# A nanobody against a helical patch of phosphohistidine phosphatase

A tryptophan offered its broad indole ring at the surface of the target, a phosphohistidine phosphatase from Micrococcales. The same site held a helical patch rich in proline and alanine, along with glutamates on nearby loops. The structures and outcomes described here were all computed, and no binding was measured.

Target sequence: MTRTLVLVRHARTEQGNAGGDHARELLPEGRREAAAAGRWLVQEVGAPGLALVSSAVRAGQTWAGMADAGGLGEVEVWSDRRLYNAEPWVLLEAVREVPEAVSTVVLVAHSPGVPALAAGLADEEASDGAAFTRLRQGFGTSTCAVLEHEGDWADLGEGSARLLTVASPRAQE

Starting nanobody: QVQLQESGGGLVQPGGSLRLSCAASGTIGGLFSMGWYRQAPGKERELVASIYFGIVEEYAESVEGRFTISRDNVKNTLYLQMNSLKPEDTAMYYCRDDRTKSWGQGTQVTVSS

The predicted pose of the binder on its target:
Amino acid sequence: MTRTLVLVRHARTEQGNAGGDHARELLPEGRREAAAAGRWLVQEVGAPGLALVSSAVRAGQTWAGMADAGGLGEVEVWSDRRLYNAEPWVLLEAVREVPEAVSTVVLVAHSPGVPALAAGLADEEASDGAAFTRLRQGFGTSTCAVLEHEGDWADLGEGSARLLTVASPRAQE
Amino acid sequence: QVQLQESGGGLVQPGGSLRLSCAASGTIGGLFSMGWYRQAPGKERELVASIYFGIVEEYAESVEGRFTISRDNVKNTLYLQMNSLKPEDTAMYYCRDDRTKSWGQGTQVTVSS
């Protein structure tokens, strides 16, 4: 069974917030980035069955902007504190917990955990070379990595997926 | 377990260059990052550069454009090329593997006239 994982770095934010790091919000350009990512997601991947979203305000706002622009308001959302500034292995464990009936999952979280997870999951020989080159060049806000895994979510691990694309949708519009 | 051994530190004049090496033995984190950190006297240890799975690079703002991190997966060795060195770069430099949370013993870099 082919399963699709889309890894998204949250969109552009203010540098500080009186409520602390967790409360930092998207800037107007960040809201435009999120909207572009939502449209891109639907066009290039389709509607996910589940969105895993960091509890940080900026991650929630990123998904909300994606969902509004992509018409994804009915997608089930798991807001999860574990994903907040998480290291890649914590992100991986969260993805491994996804119900096996779900075929497409979007994870919205932070750098460097998100691009690090993409790099770790990808089998370089089986992956798209241009996508790997893009991953090496940097993973800006609202950048999306698309990976495919043949098997159960519980078996997702190092080198078990193919990296198909890395895109920065706002820059492409 | 992983064991980390740094080398390449030394005394250098401002504007000079050094290349640090960190040899890793044992199983390093396959899904994780390695990085260089530094600690100047009286300061907290700070991130200098990270590289994730030999691919994704991240730099502290103070060193961007001057330092380059790289990893040789065959030799299991992490490098930090330091160019245009400044007195404020003087510190003990440490290599770290994030999965195992292992640190090396450090190598001293001193930038002085």

Residues are numbered sequentially along each chain, rather than by an antibody convention. In the starting model, the binder's first binding loop, CDR1, set Leu31 against target Glu158 and Phe32 against target Trp89. Its CDR2 residues Tyr52, Phe53, Ile55 and Val56 covered the target's helical patch of Pro112, Pro115, Ala116, Ala119 and Gly120, with Ile55 also reaching target Phe132 and Arg136. Each variant was made from the running best, initially this design.

## The edge of CDR2 and the CDR3 loop

V56W was flagged in the prediction as probably binding more loosely than the running best. The binder's valine had rested on target Pro115, whereas the tryptophan variant could not be placed reliably on the target. An indole may have been too bulky for a spot that suited a compact side chain. The starting design was kept.

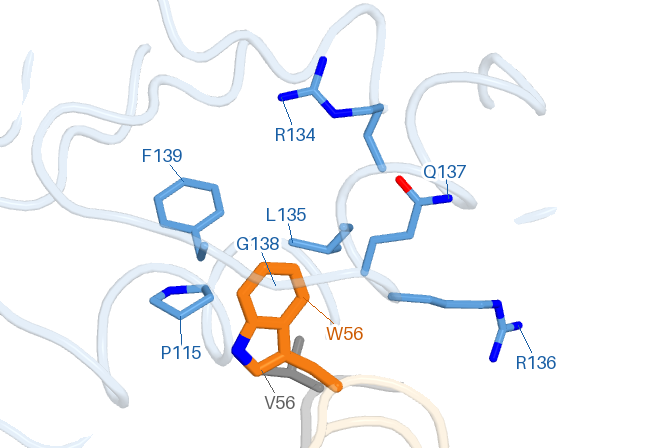
V56W laid onto the earlier pose near target Pro115 and Arg134 to Phe139, with the old side chain in gray, the new one in orange and target residues in blue. Only one of the repeated predictions is pictured each time, with dashes for its possible hydrogen bonds; some don't hold up in repeat predictions, and the text doesn't count them.

Predicted binding by the variant combining G29S and D98N surpassed that of the running best. Binder position 29 made no consistent contact before or after. In CDR3, Asp98 had grazed target Glu87; Asn98 instead grazed target Trp89, and the binder's Arg99 now lay against that ring. Removing a negative charge near a glutamate may have helped, and arginine stacks well on aromatic rings, but neither replacement could be credited alone. Both were carried forward.

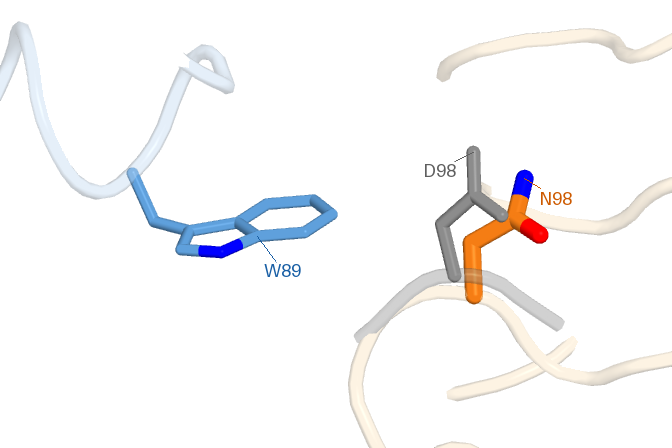
D98N beside target Trp89.

Computed affinity following K101D turned out higher. Neither lysine nor aspartate at this binder position touched the target consistently, so the contacts did not explain the gain. Asp101 joined the running best.

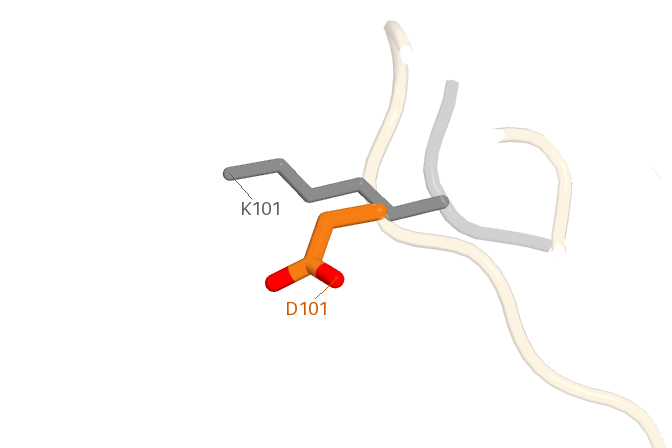
K101D, with no target residue close enough to be drawn.

R99F was flagged as probably far looser in predicted binding. The binder's Arg99 had leaned on target Trp89, and with phenylalanine no dependable pose emerged. Although aromatic rings often pair well, arginine's charge or flexible reach may have supplied something a ring could not. Arg99 stayed.

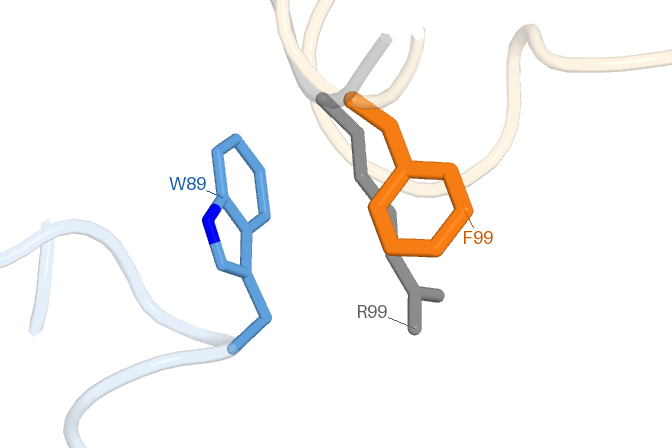
R99F laid onto the earlier pose, next to target Trp89.

## CDR2 over the helical patch

Modelled binding by the E58V variant resembled that of the running best. The binder's glutamate and the valine that replaced it both sat against target Pro112, suggesting that this contact needed only some hydrocarbon surface, which either could provide. The replacement was not adopted.

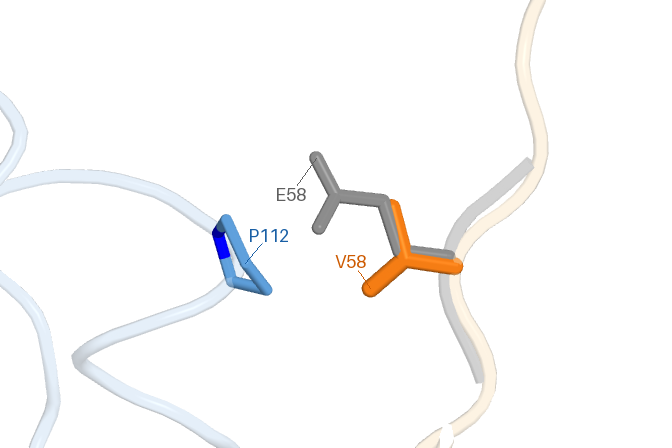
E58V beside target Pro112.

Expected affinity following Y52F and V56A turned out far lower. In the running best, binder Tyr52 hydrogen-bonded to target Glu87 and lay against target Pro88, Pro112 and Ala116, while binder Val56 covered target Pro115 and Ala116. The variant had no reliable pose and was dropped. Phenylalanine lacks the bonding hydroxyl and alanine offers less nonpolar surface than valine, so either loss, or both, could have been responsible.

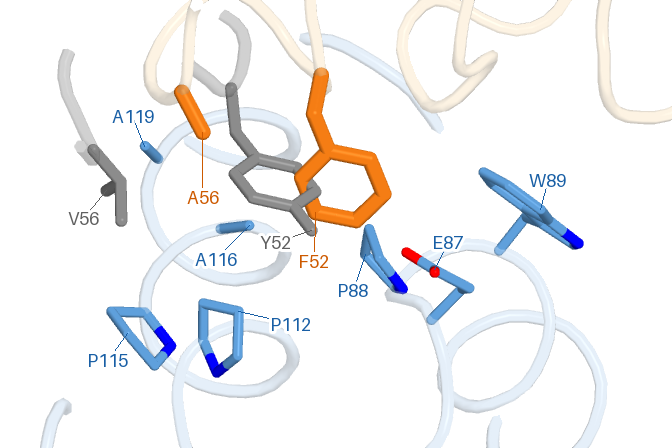
Y52F and V56A among target Glu87, Pro88, Pro112, Pro115 and Ala116.

Y52E with F53D was flagged by the prediction as probably much looser than the running best. Besides the binder's Tyr52, this pair removed its Phe53 ring from target Ala116, Ala119 and Gly120, and the complex could no longer be modelled with confidence. Carboxylates are costly to bury on a nonpolar surface, and target Glu87 may also have repelled the one at position 52. Neither replacement was kept.

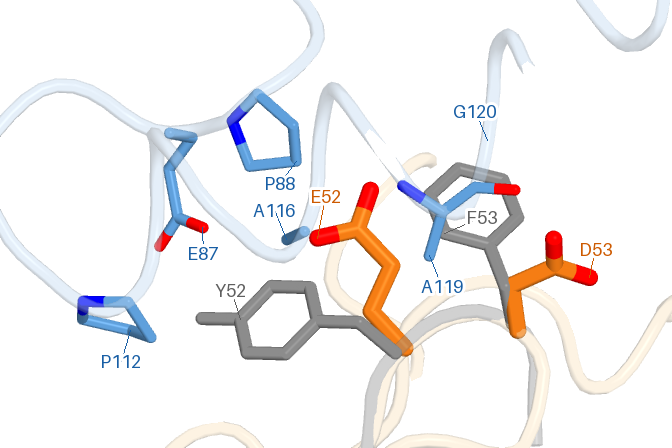
Y52E and F53D laid onto the earlier pose, with target Glu87, Pro88, Pro112, Ala116, Ala119 and Gly120.

Predicted binding by the V56P and E58N variant trailed far behind that of the running best. Binder Val56 had contacted target Pro115 and Ala116, and binder Glu58 had met target Pro112; the variant found no convincing placement and was set aside. Proline restricts the backbone and removes an amide hydrogen, so it may have distorted CDR2. However, the earlier tolerance of valine at position 58 did not clear asparagine of blame.

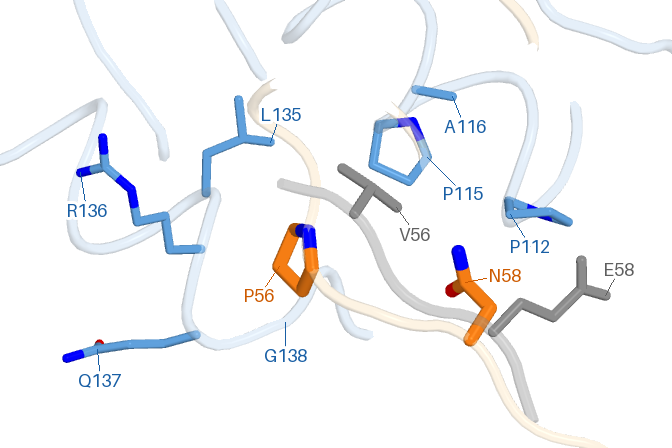
V56P and E58N laid onto the earlier pose, near target Pro112, Pro115 and Ala116.

## Between the tryptophan and the helical patch

Computed affinity following L31F and Y52D turned out much lower. Binder Leu31 had rested against target Glu158, and binder Tyr52 had linked target Glu87 with the helical patch. No trustworthy pose remained, and the pair was discarded. An acid at position 52 again plausibly cost both the ring contacts and the hydrogen bond, although the larger residue at position 31 may have contributed.

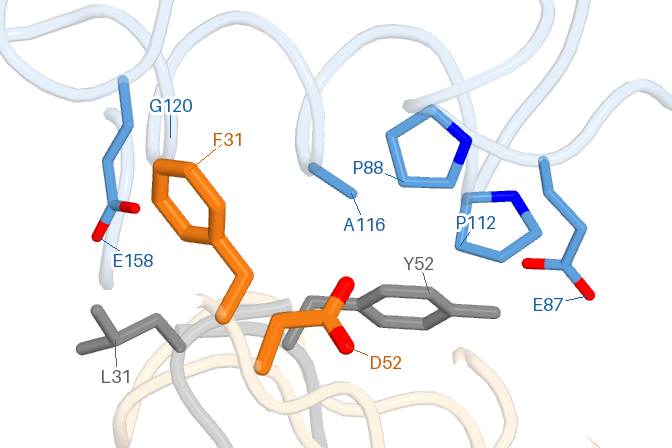
L31F and Y52D laid onto the earlier pose, with target Glu87, Pro88, Pro112, Ala116 and Glu158.

F32L with R99E was flagged as probably far looser in modelled binding. By this stage the binder's Phe32 had no persistent contact, whereas its Arg99 lay on target Trp89. The variant could not be positioned reliably and was not retained. Given the result for R99F, loss of the arginine was a likely cause, but an effect of Phe32 on loop shape could not be excluded.

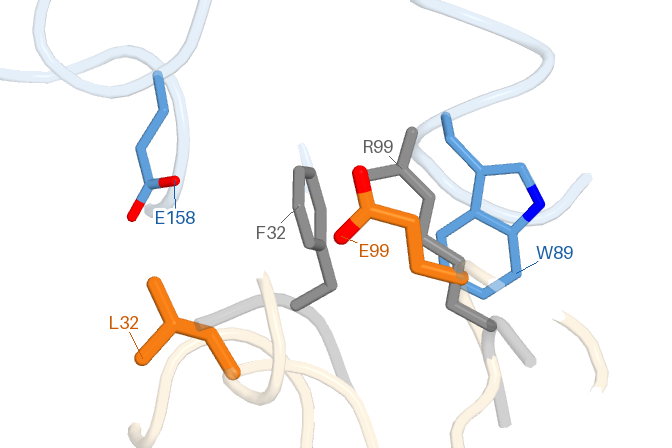
F32L and R99E with target Trp89 and Glu158.

Predicted binding by the F53G variant far surpassed that of the running best. The binder's phenylalanine had covered target Ala116, Ala119 and Gly120. Glycine made no lasting contact, but the nanobody shifted on the target. Binder Ser29 and the backbone of Gly30 gained hydrogen bonds to target Glu158, and binder Leu31 settled against target Trp89. In exchange, binder Ser33 left Trp89, and binder Tyr52 lost its hydrogen bond to target Glu87 and its contact with target Pro112.

Removing the ring, or making the backbone more flexible, probably let CDR1 seat more closely. A side chain with plausible contacts of its own could thus have obstructed a better overall fit. This variant became the running best.

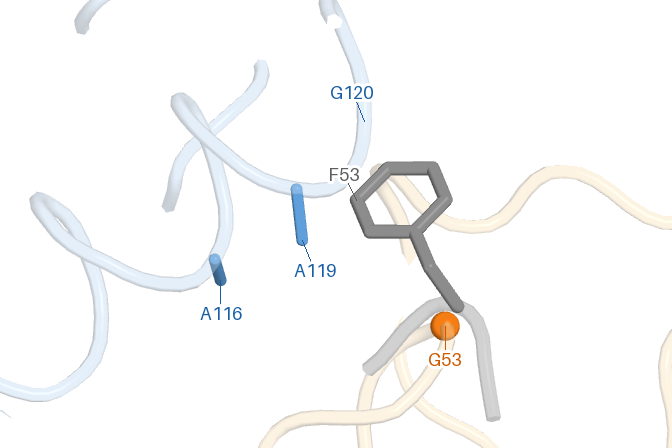
F53G beside target Ala116, Ala119 and Gly120.

Expected affinity following S29N and E57D turned out lower. The hydrogen bond from binder Ser29 to target Glu158 gave way to a glancing contact, and binder Asp57 only brushed target Pro112, where Glu57 had rested. Asparagine may have fitted the bond geometry less well than serine, and aspartate, one methylene shorter than glutamate, may have lacked reach. Both replacements were left behind.

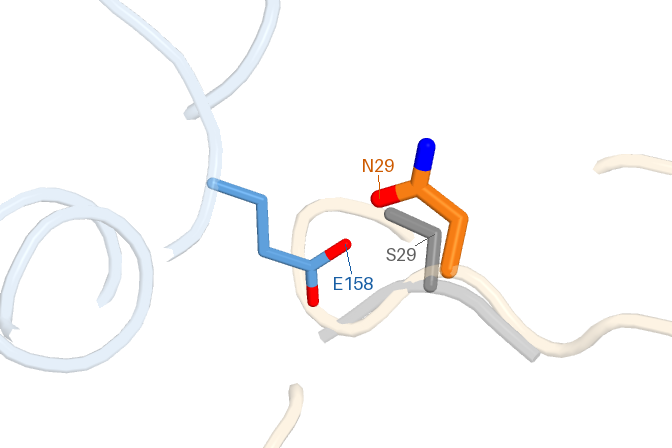
S29N beside target Glu158.

I55W with E57M was flagged in the prediction as probably far looser than the running best. Like Ile55, the binder's new tryptophan touched target Pro115 and Ala116, but it exchanged target Ala119 for Leu135. Binder Met57 did not maintain the contact with target Pro112. Elsewhere, binder Tyr52 gained contacts with target Glu87 and Pro112, while binder Leu31 came away from target Trp89. Together the replacements may have reseated CDR2 at the expense of CDR1, and they were not kept.

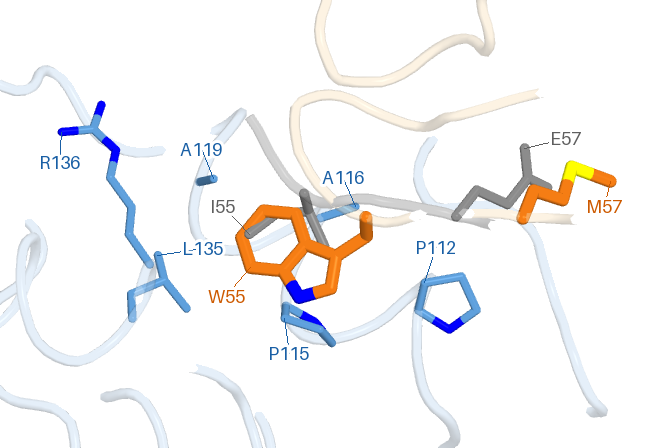
I55W and E57M among target Pro112, Pro115, Ala116, Ala119 and Leu135.

## Around target Glu87 and Trp89

Modelled binding by the N98D variant resembled that of the running best. Binder Asn98 had no regular contact, and the restored aspartate lay near the like charge of target Glu87. Any repulsion apparently cost little in this pose, a reason for caution in attributing the earlier joint gain to D98N. Asn98 remained.

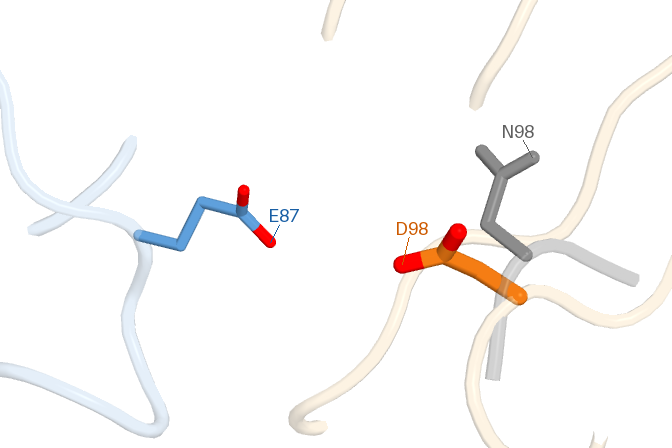
N98D near target Glu87.

Computed affinity following R99L turned out far lower, with no dependable pose. The binder's Arg99 no longer touched the target consistently in the running best, so direct contacts did not account for the loss. The arginine, which was retained, may have supported the loop's shape or offered favorable charge at a distance.

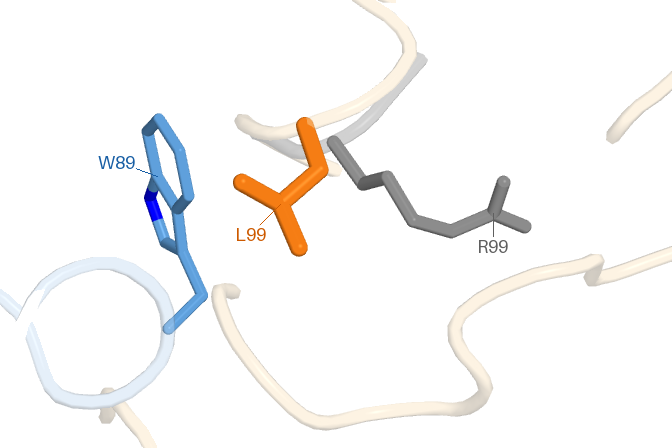
R99L laid onto the earlier pose, near target Trp89.

S33R with G54T was flagged as probably tighter in predicted binding than the running best. Binder Ser33 had lacked a stable contact, whereas Arg33 formed a salt bridge with target Glu87. Binder position 54 only skimmed target Arg136, whether as glycine or threonine. The binder's Tyr52 also regained its hydrogen bond to Glu87 and lay against that residue and target Pro112. A long, positive side chain reaching the glutamate offered the readiest explanation, though the replacements were not tested separately. Both were carried forward.

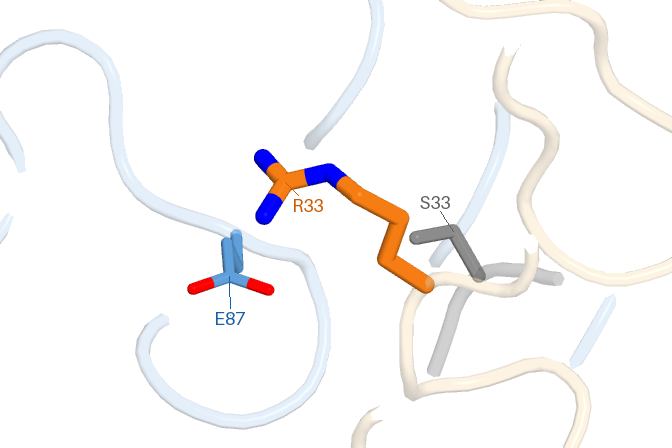
S33R beside target Glu87.

## The whole interface

The best design overall carried G29S, S33R, F53G, G54T, D98N and K101D. It was predicted to bind far better than the starting nanobody, and its interface was modelled with confidence.

Final nanobody: QVQLQESGGGLVQPGGSLRLSCAASGTISGLFRMGWYRQAPGKERELVASIYGTIVEEYAESVEGRFTISRDNVKNTLYLQMNSLKPEDTAMYYCRDNRTDSWGQGTQVTVSS

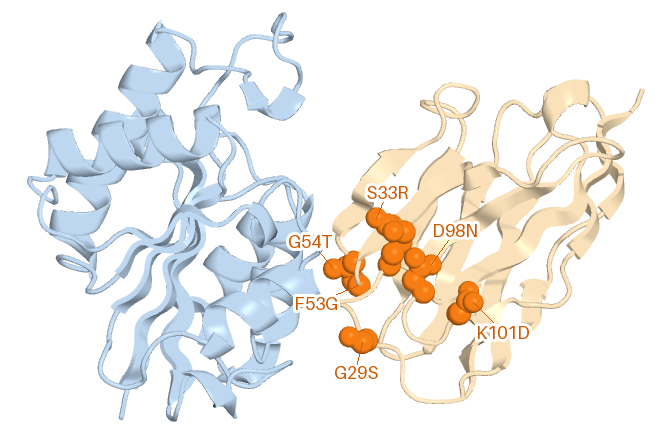
The final complex, with the target in pale blue, the binder in pale orange and side chains that differ from the start as orange spheres.

The predictions favored a binder that paired nonpolar cover with polar partners for both target glutamates. Binder Ser29 and the Gly30 backbone hydrogen-bonded to target Glu158, while a positive Arg33 and the hydroxyl-bearing ring of Tyr52 engaged target Glu87. The binder's hydrophobic Leu31 and Phe32 lay against target Trp89, with Leu31 adding a backbone-to-backbone hydrogen bond to it and touching target Leu117. On the target's helical patch, the favored arrangement was an aliphatic binder Ile55 over Pro115, Ala116 and Ala119, a Glu57 long enough to reach Pro112, and glycine in place of phenylalanine at binder position 53.

The predictions disfavored tryptophan at binder position 56 and every variant that replaced the binder's Arg99, even when that residue had no consistent contact. They also went against variants that lost Tyr52, put acids at binder positions 52 and 53, or introduced tryptophan at 55 or proline at 56, although those warnings came only from paired replacements.